# Design review: a minibinder against a Bacteroidota DNA-binding protein

The target is a DNA-binding protein from Bacteroidota, or possibly one domain of it.

Target sequence: METLSEVIKTGRETKGLLLREVASLIDVDTAMISRFEKGDRNPTRSQLQKLATALDLNFENLLILWLSEKIYDDIQGEDVALRALQVAEERIKYNSK

Starting binder, 94 residues: GEREKLIEFDKIMDELTDEFMSDPSASKEDLDEFYSMMNIAANYVEAMVENGNYTQEPLDKMKDKVFKTFPDNPAVLKAFLKLHKKLIDLLLNQ

Predicted complex (target, then binder):
């Protein structure tokens, strides 16, 4: 499964864009794009929207990766992680009705 | 051309970042300062390419700026010296 940082890097490279060109499009420093592509820094939600537009990527797909990775980072290494996720899923389904 | 030099610069940044991140002795603070150094270098390289100024002077000024900014971070300065050598090869020896 591709990570968010890998999707961003592939998206930029597929469009033949330089780091500085993406940086200009989303109003960050060139080094920040490198940080996003290495997974050293997560984009903010606003920056993620701008990246989707700049790279012609589906924002919903990026958002799913972005959220799933934040959740994983919070629960990785917990013996009960999968059980906790099942409870969270049921709560989401119950409250969305 | 100019774009090809910037493409190669991006590859150099990518490679040196991977090397720096693979060093188990590098702290998170070292990594933050490494990225600050890379941004300084990017500003100089982009200006050199935009102005067509492929001489030693802007690379010397870049080195002075980096050493002044990170005087007490040997990991960052070591990584910068590798970058500086690669930039001489890319921009001056083409």
């Amino acid at each position: 499964m591709e990570t968010l940082s890998e999707v961003i890097k592939t998206g930029r490279e597929t469009k033949g864009l330089l780091l500085r060109e993406v940086a200009s499009l989303i109003d960050v420093d060139t080094a920040m794009i490198s940080r996003f592509e290495k997974g050293d820094r997560n984009p903010t939600r606003s920056q993620l929207q701008k990246l989707a537009t700049a790279l012609d990527l589906n924002f919903e797909n990026l958002l799913i990766l972005w959220l799933s990775e934040k959740i994983y980072d919070d629960i990785q290494g917990e013996d009960v992680a999968l059980r906790a996720l099942q409870v969270a899923e049921e709560r989401i389904k119950y409250n969305s009705k | 051309g100019e774009r090809e030099k910037l493409i190669e610069f991006d590859k150099i940044m990518d490679e040196l970042t991977d090397e720096f991140m693979s060093d188990p002795s590098a702290s998170k603070e070292d990594l933050d300062e490494f990225y600050s150094m890379m941004n300084i270098a990017a500003n100089y390289v982009e200006a050199m390419v935009e102005n067509g100024n492929y001489t030693q002077e802007p690379l010397d000024k870049m080195k002075d700026k980096v050493f002044k900014t990170f005087p007490d971070n040997p990991a960052v300065l070591k990584a910068f010296l590798k970058l500086h050598k690669k930039l001489i090869d890319l921009l001056l020896n083409q």

The target site combines helical residues (K9, R12, L19, R20, E21, T30, A31, S34, R35, K38) with loop residues (G16, L17, L18, D29, D40, R41). It is rich in positive charge, with some nonpolar patches. The binder faces it with helices 1 and 2. All structures and binding effects here are computed, not measured.

## 1. T to D at position 17

Binding to the target under T to D at position 17 is predicted to be severely impaired. In helix 1, binder T17 rests against target K38, and aspartate keeps that contact while adding a hydrogen bond to target S34. These contacts do not explain the loss. The starting design remains the current lead.

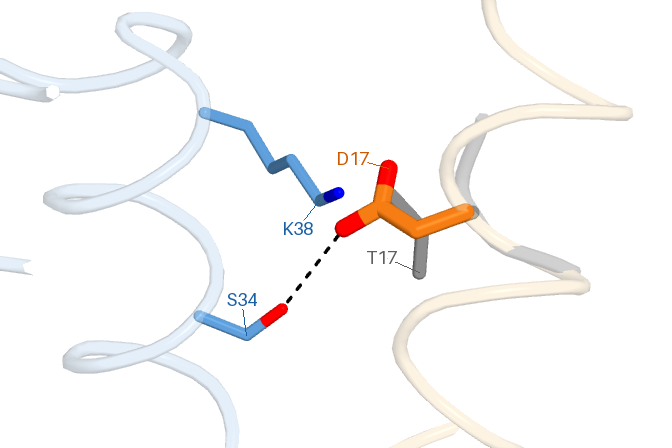
T to D at position 17 beside target S34 and K38, with the old side chain gray, the new one orange and target residues blue. Only one of the repeated predictions is pictured each time, with dashes for its possible hydrogen bonds; only those that persist from model to model count as bonds in the text.

## 2. L to E at position 6, N to D at position 43

Swapped into the current lead, L to E at position 6 and N to D at position 43 boost predicted binding. In helix 1, binder L6 touches target L18 and R20, whereas glutamate touches only L18. Position 43, in helix 2, has no lasting target contact either way. Added negative charge may suit this basic site, but neither mutation is isolated. Both are carried forward.

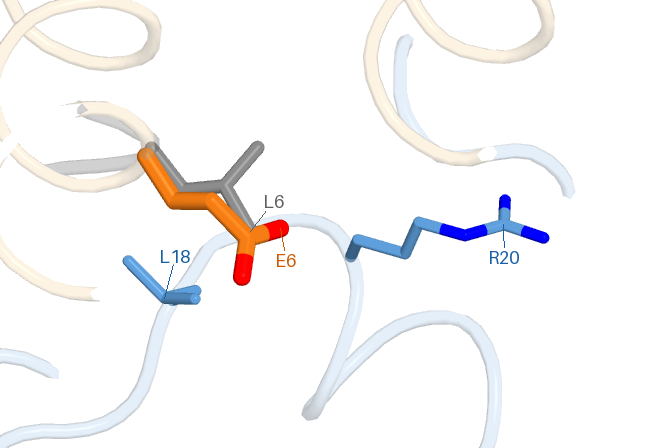
L to E at position 6, with target L18 and R20.

## 3. D to V at position 10

D to V at position 10 is expected to impair binding greatly. Binder D10, in helix 1, lies against target L19 and hydrogen-bonds to its backbone. With valine, the binder cannot be placed reliably, plausibly because this side chain cannot accept that bond. The lead keeps aspartate.

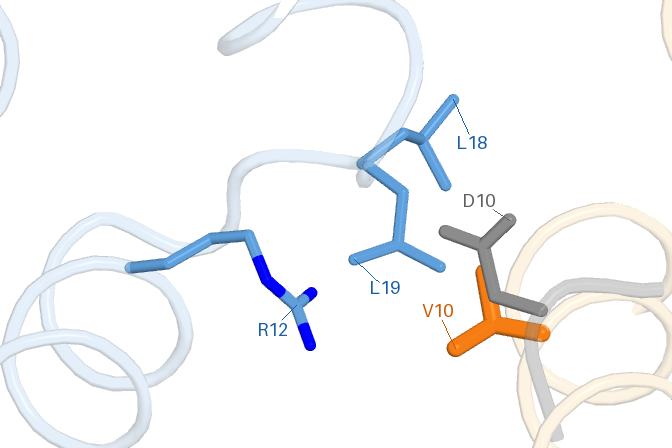
D to V at position 10, overlaid on the earlier pose, with target R12, L18 and L19.

## 4. D to E at position 10, T to M at position 17

The candidate with D to E at position 10 and T to M at position 17 is modelled as a compromised binder. Glutamate retains the target L19 contacts and also reaches target L18 and the R20 backbone. Methionine still meets target K38, while binder A42 loses target T30. Longer side chains may shift the fit, though either could be responsible. Neither is kept.

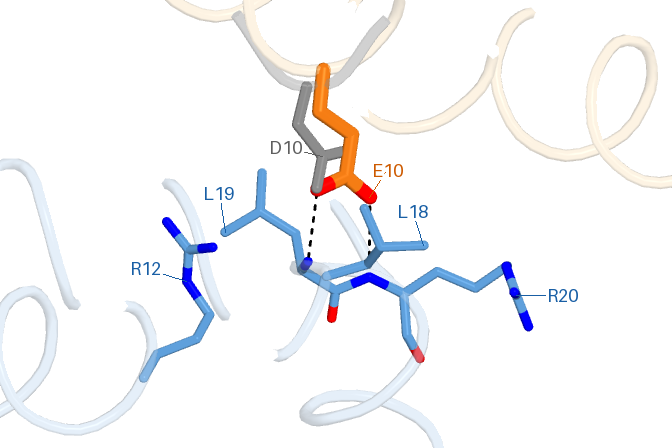
D to E at position 10, with target R12, L18, L19 and R20.

## 5. I to R at position 7, L to R at position 31

Substituting I to R at position 7 and L to R at position 31 sharply reduces predicted affinity. Binder I7, in helix 1, sits against target L18, and binder L31, in helix 2, only grazes target D40. No dependable arrangement emerges afterward, perhaps because the basic site repels the arginines. Both are dropped.

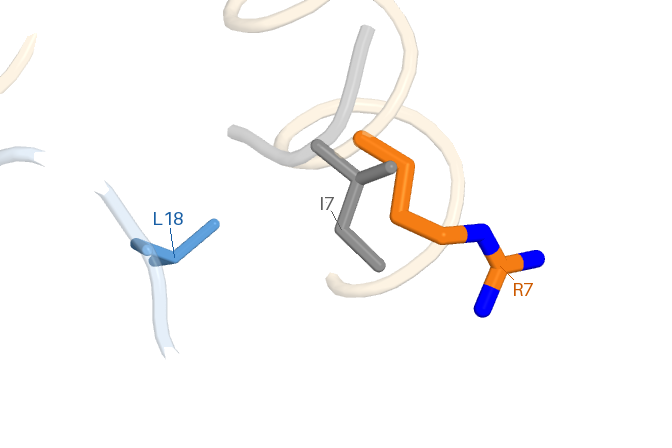
I to R at position 7, overlaid on the earlier pose, with target L18.

## 6. D to W at position 10, T to Y at position 17

Under D to W at position 10 and T to Y at position 17, computed binding is heavily impaired. The original residues engage target L19 and K38 respectively, but the candidate's placement is uncertain. Losing the backbone hydrogen bond is a plausible cause, and aromatic bulk may contribute. The lead is unchanged.

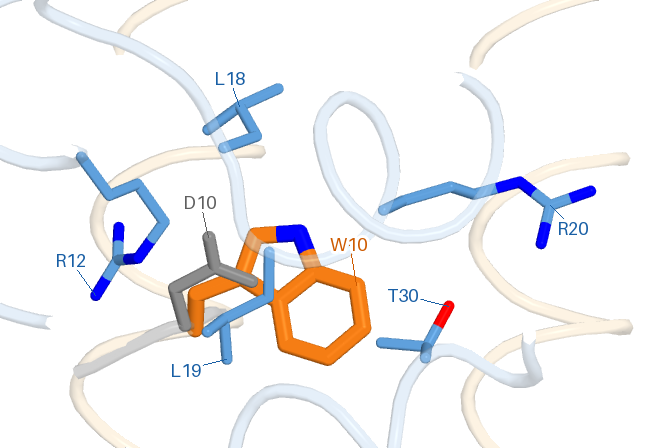
D to W at position 10, overlaid on the earlier pose, with target R12, L18, L19, R20 and T30.

## 7. E to W at position 46

Introduced into the current lead, E to W at position 46 boosts predicted binding. Binder E46, in helix 2, lies along target R20 and forms a salt bridge with it. Tryptophan keeps the packing without the bridge, and binder Y35 gains contact with target D40. A broad aromatic ring may suit arginine better here than an opposite charge does. W46 joins the lead.

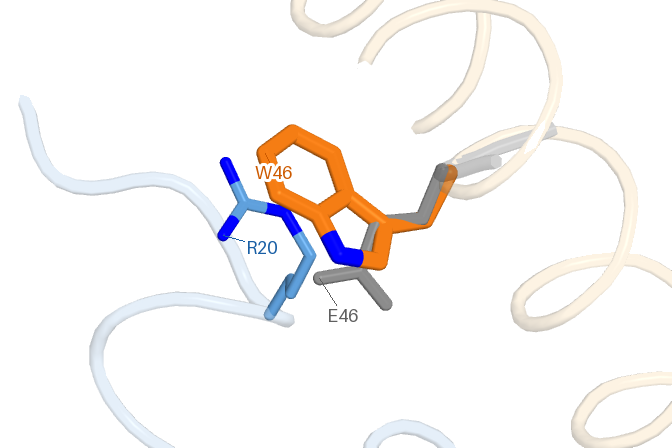
E to W at position 46, with target R20.

## 8. D to Q at position 14

D to Q at position 14 is expected to weaken binding greatly. Binder D14, in helix 1, forms salt bridges with target K9 and K38. Neutral glutamine merely brushes these lysines and nearby residues, and binder Y35 loses target D40. The charge pairing appears important, and aspartate stays.

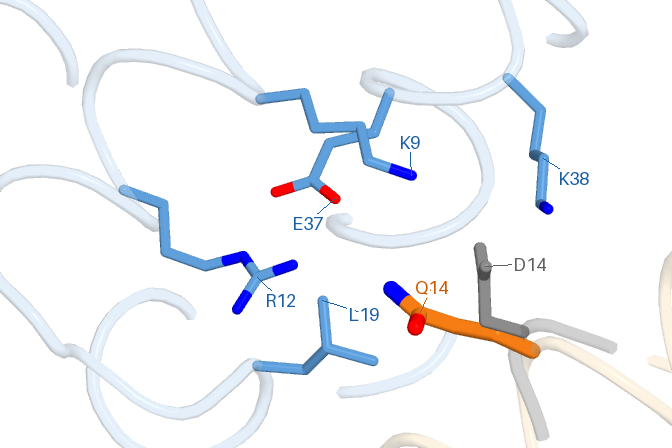
D to Q at position 14, with target K9, R12, L19, E37 and K38.

## 9. D to W at position 18

The candidate with D to W at position 18 is modelled as a badly compromised binder. In helix 1, the salt bridge from binder D18 to target K38 gives way to simple packing, and binder A42 loses target T30. An aromatic ring apparently cannot replace the charge beside this lysine. The mutation is dropped.

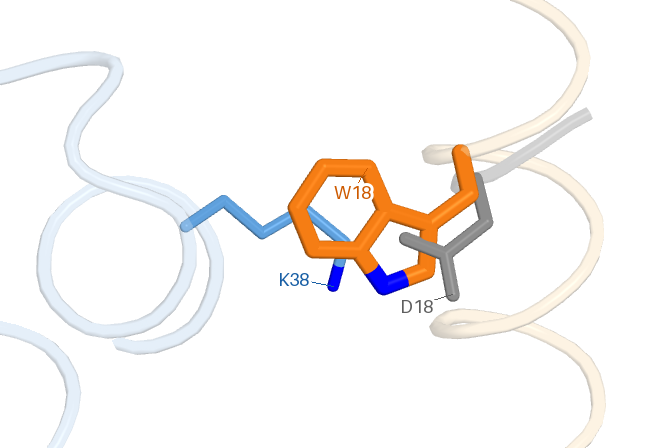
D to W at position 18, with target K38.

## 10. R to A at position 3, D to L at position 18

Substituting R to A at position 3 and D to L at position 18 greatly reduces predicted affinity. Binder R3, in helix 1, hydrogen-bonds to the target G16 backbone, touches target L18 and pairs with target E21. Binder D18 pairs with target K38. The candidate has no trustworthy bound structure, possibly because neither replacement can form a salt bridge. The current lead stands.

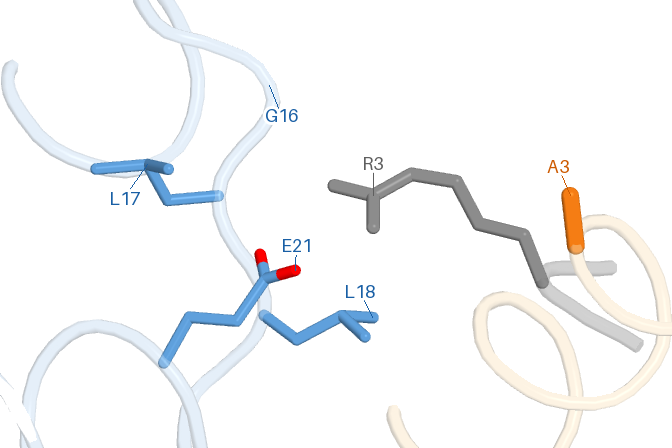
R to A at position 3, overlaid on the earlier pose, with target G16, L17, L18 and E21.

## 11. R to P at position 3

Binding under R to P at position 3 is predicted to be impaired. Proline holds none of arginine's contacts with target G16, L18 and E21, presumably for lack of reach, charge and hydrogen-bond donors. Arginine stays.

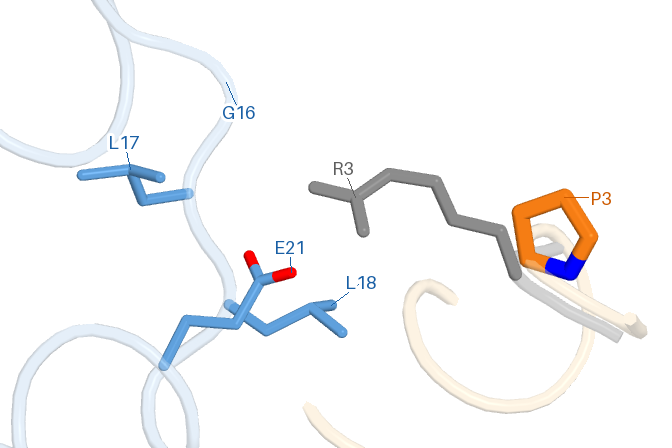
R to P at position 3, with target G16, L17, L18 and E21.

## 12. A to K at position 75

Swapped into the current lead, A to K at position 75 leaves predicted binding about the same. Neither residue at this helix 4 position consistently touches the target, which may explain the tolerance, although binder L31 gains contact with target D40. The mutation is not carried forward.

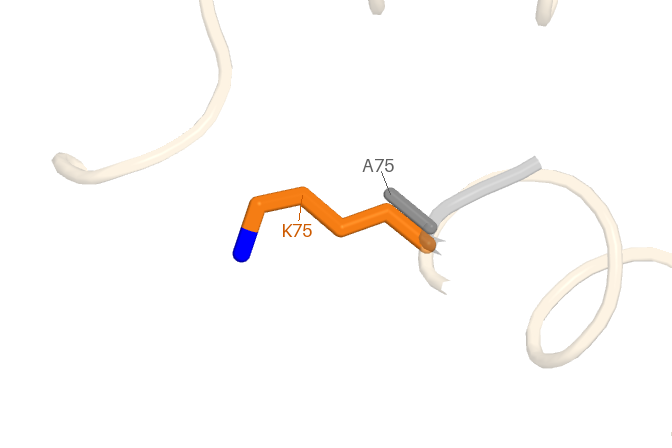
A to K at position 75, with no target residue near enough to draw.

## 13. D to F at position 10, K to Y at position 28

D to F at position 10 with K to Y at position 28 is expected to impair binding severely. Binder K28, in helix 2, has no persistent target partner, while binder D10 bonds to the target L19 backbone. The candidate cannot be positioned with confidence. Loss of that bond would fit the valine result, though tyrosine may also contribute. Neither is kept.

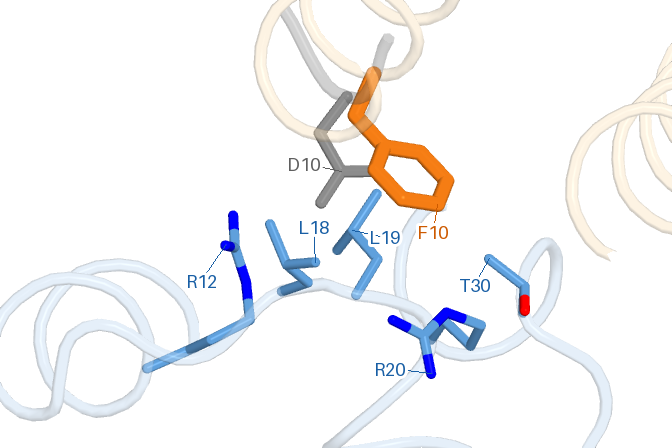
D to F at position 10, with target R12, L18, L19, R20 and T30.

## 14. N to W at position 39

The candidate with N to W at position 39 is modelled as a weaker binder. Binder N39, in helix 2, touches target D29 and A31 and hydrogen-bonds to the backbone of target T30 and A31. Tryptophan only rests against the latter pair. Binder Y35 trades target A31 and D40 for a hydrogen bond to S34, and binder A42 loses target T30, suggesting that the bulk disturbs its neighbours. Asparagine stays.

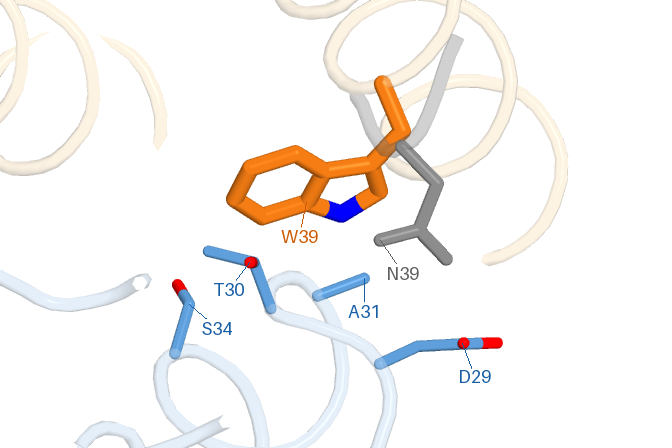
N to W at position 39, with target D29, T30, A31 and S34.

## 15. R to K at position 3, M to D at position 21

Substituting R to K at position 3 and M to D at position 21 sharply reduces computed affinity. Lysine preserves arginine's contacts with target G16, L18 and E21, whereas aspartate, in helix 1, loses methionine's packing against target K38. That points toward position 21 without isolating it. Both mutations are dropped.

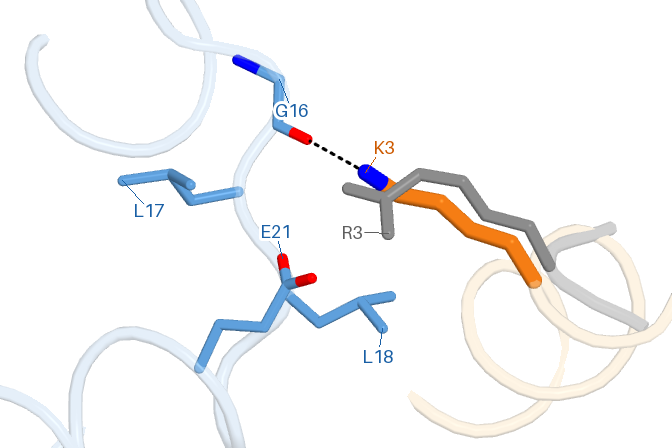
R to K at position 3, with target G16, L17, L18 and E21.

## 16. E to D at position 33, M to F at position 38

Under E to D at position 33 and M to F at position 38, predicted binding is improved. Both lie in helix 2, where position 33 has no sustained target contact before or after. Phenylalanine keeps methionine's contacts with target A31 and S34 and extends to T30. Fuller coverage of these small residues may explain the gain, though the mutations are not separated. Both enter the lead.

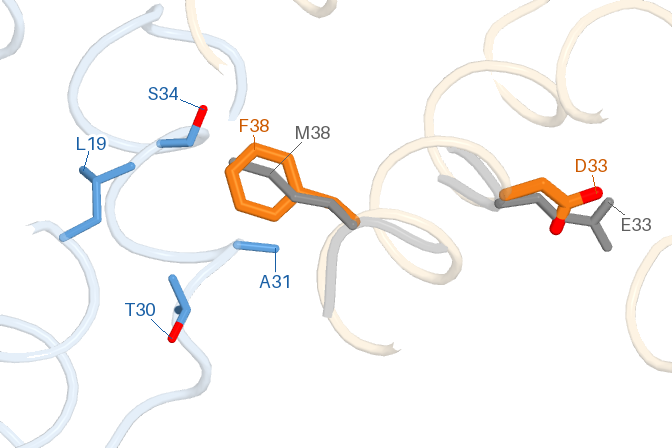
M to F at position 38 and E to D at position 33, with target L19, T30, A31 and S34.

## 17. I to E at position 7, W to E at position 46

Placed in the current lead, I to E at position 7 and W to E at position 46 impair predicted binding. Position 7 still touches target L18, and position 46 regains its salt bridge with target R20. Undoing the favourable tryptophan mutation could explain the decline, so the effect of binder E7 is unclear. Neither is kept.

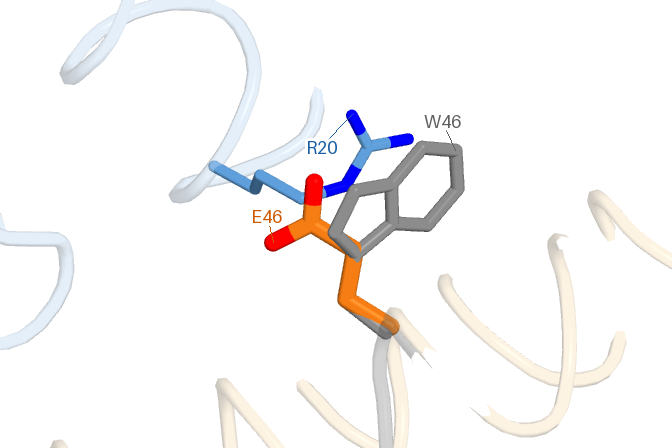
W to E at position 46, with target R20.

## 18. T to Q at position 17, W to E at position 46

T to Q at position 17 with W to E at position 46 is expected to impair binding greatly. Glutamine keeps the target K38 contact and adds a hydrogen bond to target S34, while glutamate again pairs with target R20. Binder M21 loses target K38, and binder D32 loses its salt bridge to target R41. Replacing threonine may compound the loss of tryptophan. Both mutations are dropped.

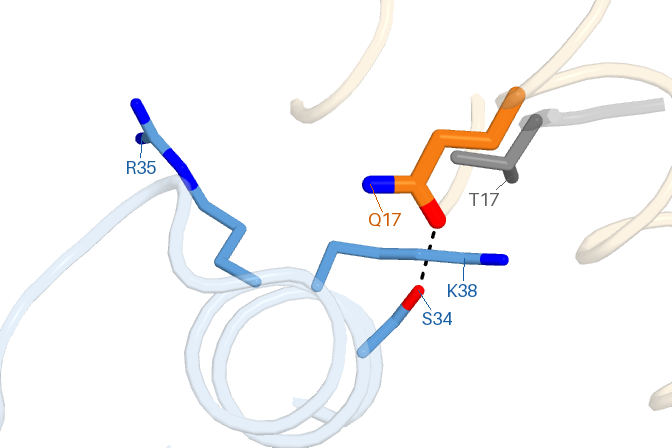
T to Q at position 17, with target S34, R35 and K38.

## The final design and what the target favors

Candidate 16 is the best overall, with far better predicted binding than the start. It carries L to E at position 6, E to D at position 33, M to F at position 38, N to D at position 43 and E to W at position 46.

Final sequence: GEREKEIEFDKIMDELTDEFMSDPSASKEDLDDFYSMFNIAADYVWAMVENGNYTQEPLDKMKDKVFKTFPDNPAVLKAFLKLHKKLIDLLLNQ

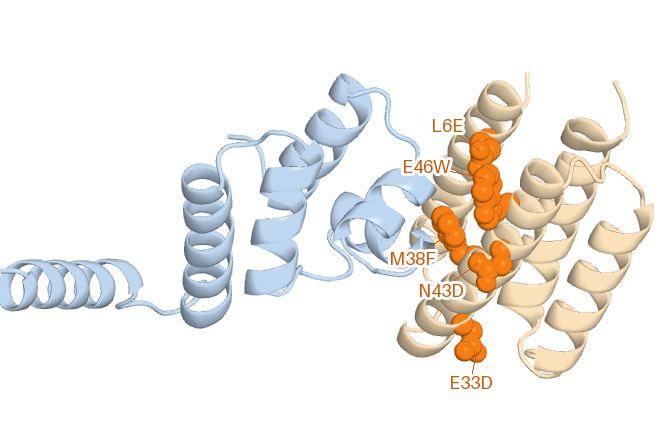
The final complex, with the target pale blue, the binder pale orange and side chains that differ from the start as orange spheres.

On binder helix 1, the predictions favor aspartate at position 10 for the target L19 backbone, and aspartates at positions 14 and 18 for the target lysines. They favor a long basic residue at position 3, near target E21, and threonine at position 17, where every candidate with a replacement fares worse. Binder I7 and M21 supply packing, though they are only tested in paired mutations.

On helix 2, they favor tryptophan at position 46 against target R20, asparagine at position 39 for backbone hydrogen bonding, and probably phenylalanine at position 38 over target T30, A31 and S34. Acids complement the site's arginines in the final model, where binder E6 pairs with target R20 and binder D32 with target R35 and R41.

The predictions disfavor neutralizing the aspartates at positions 10, 14 and 18, adding bulk at position 39, and placing arginines at positions 7 and 31 together. An extra hydrogen bond or salt bridge is not enough to justify a mutation, as those gained at positions 17 and 46 accompany weaker predicted binding.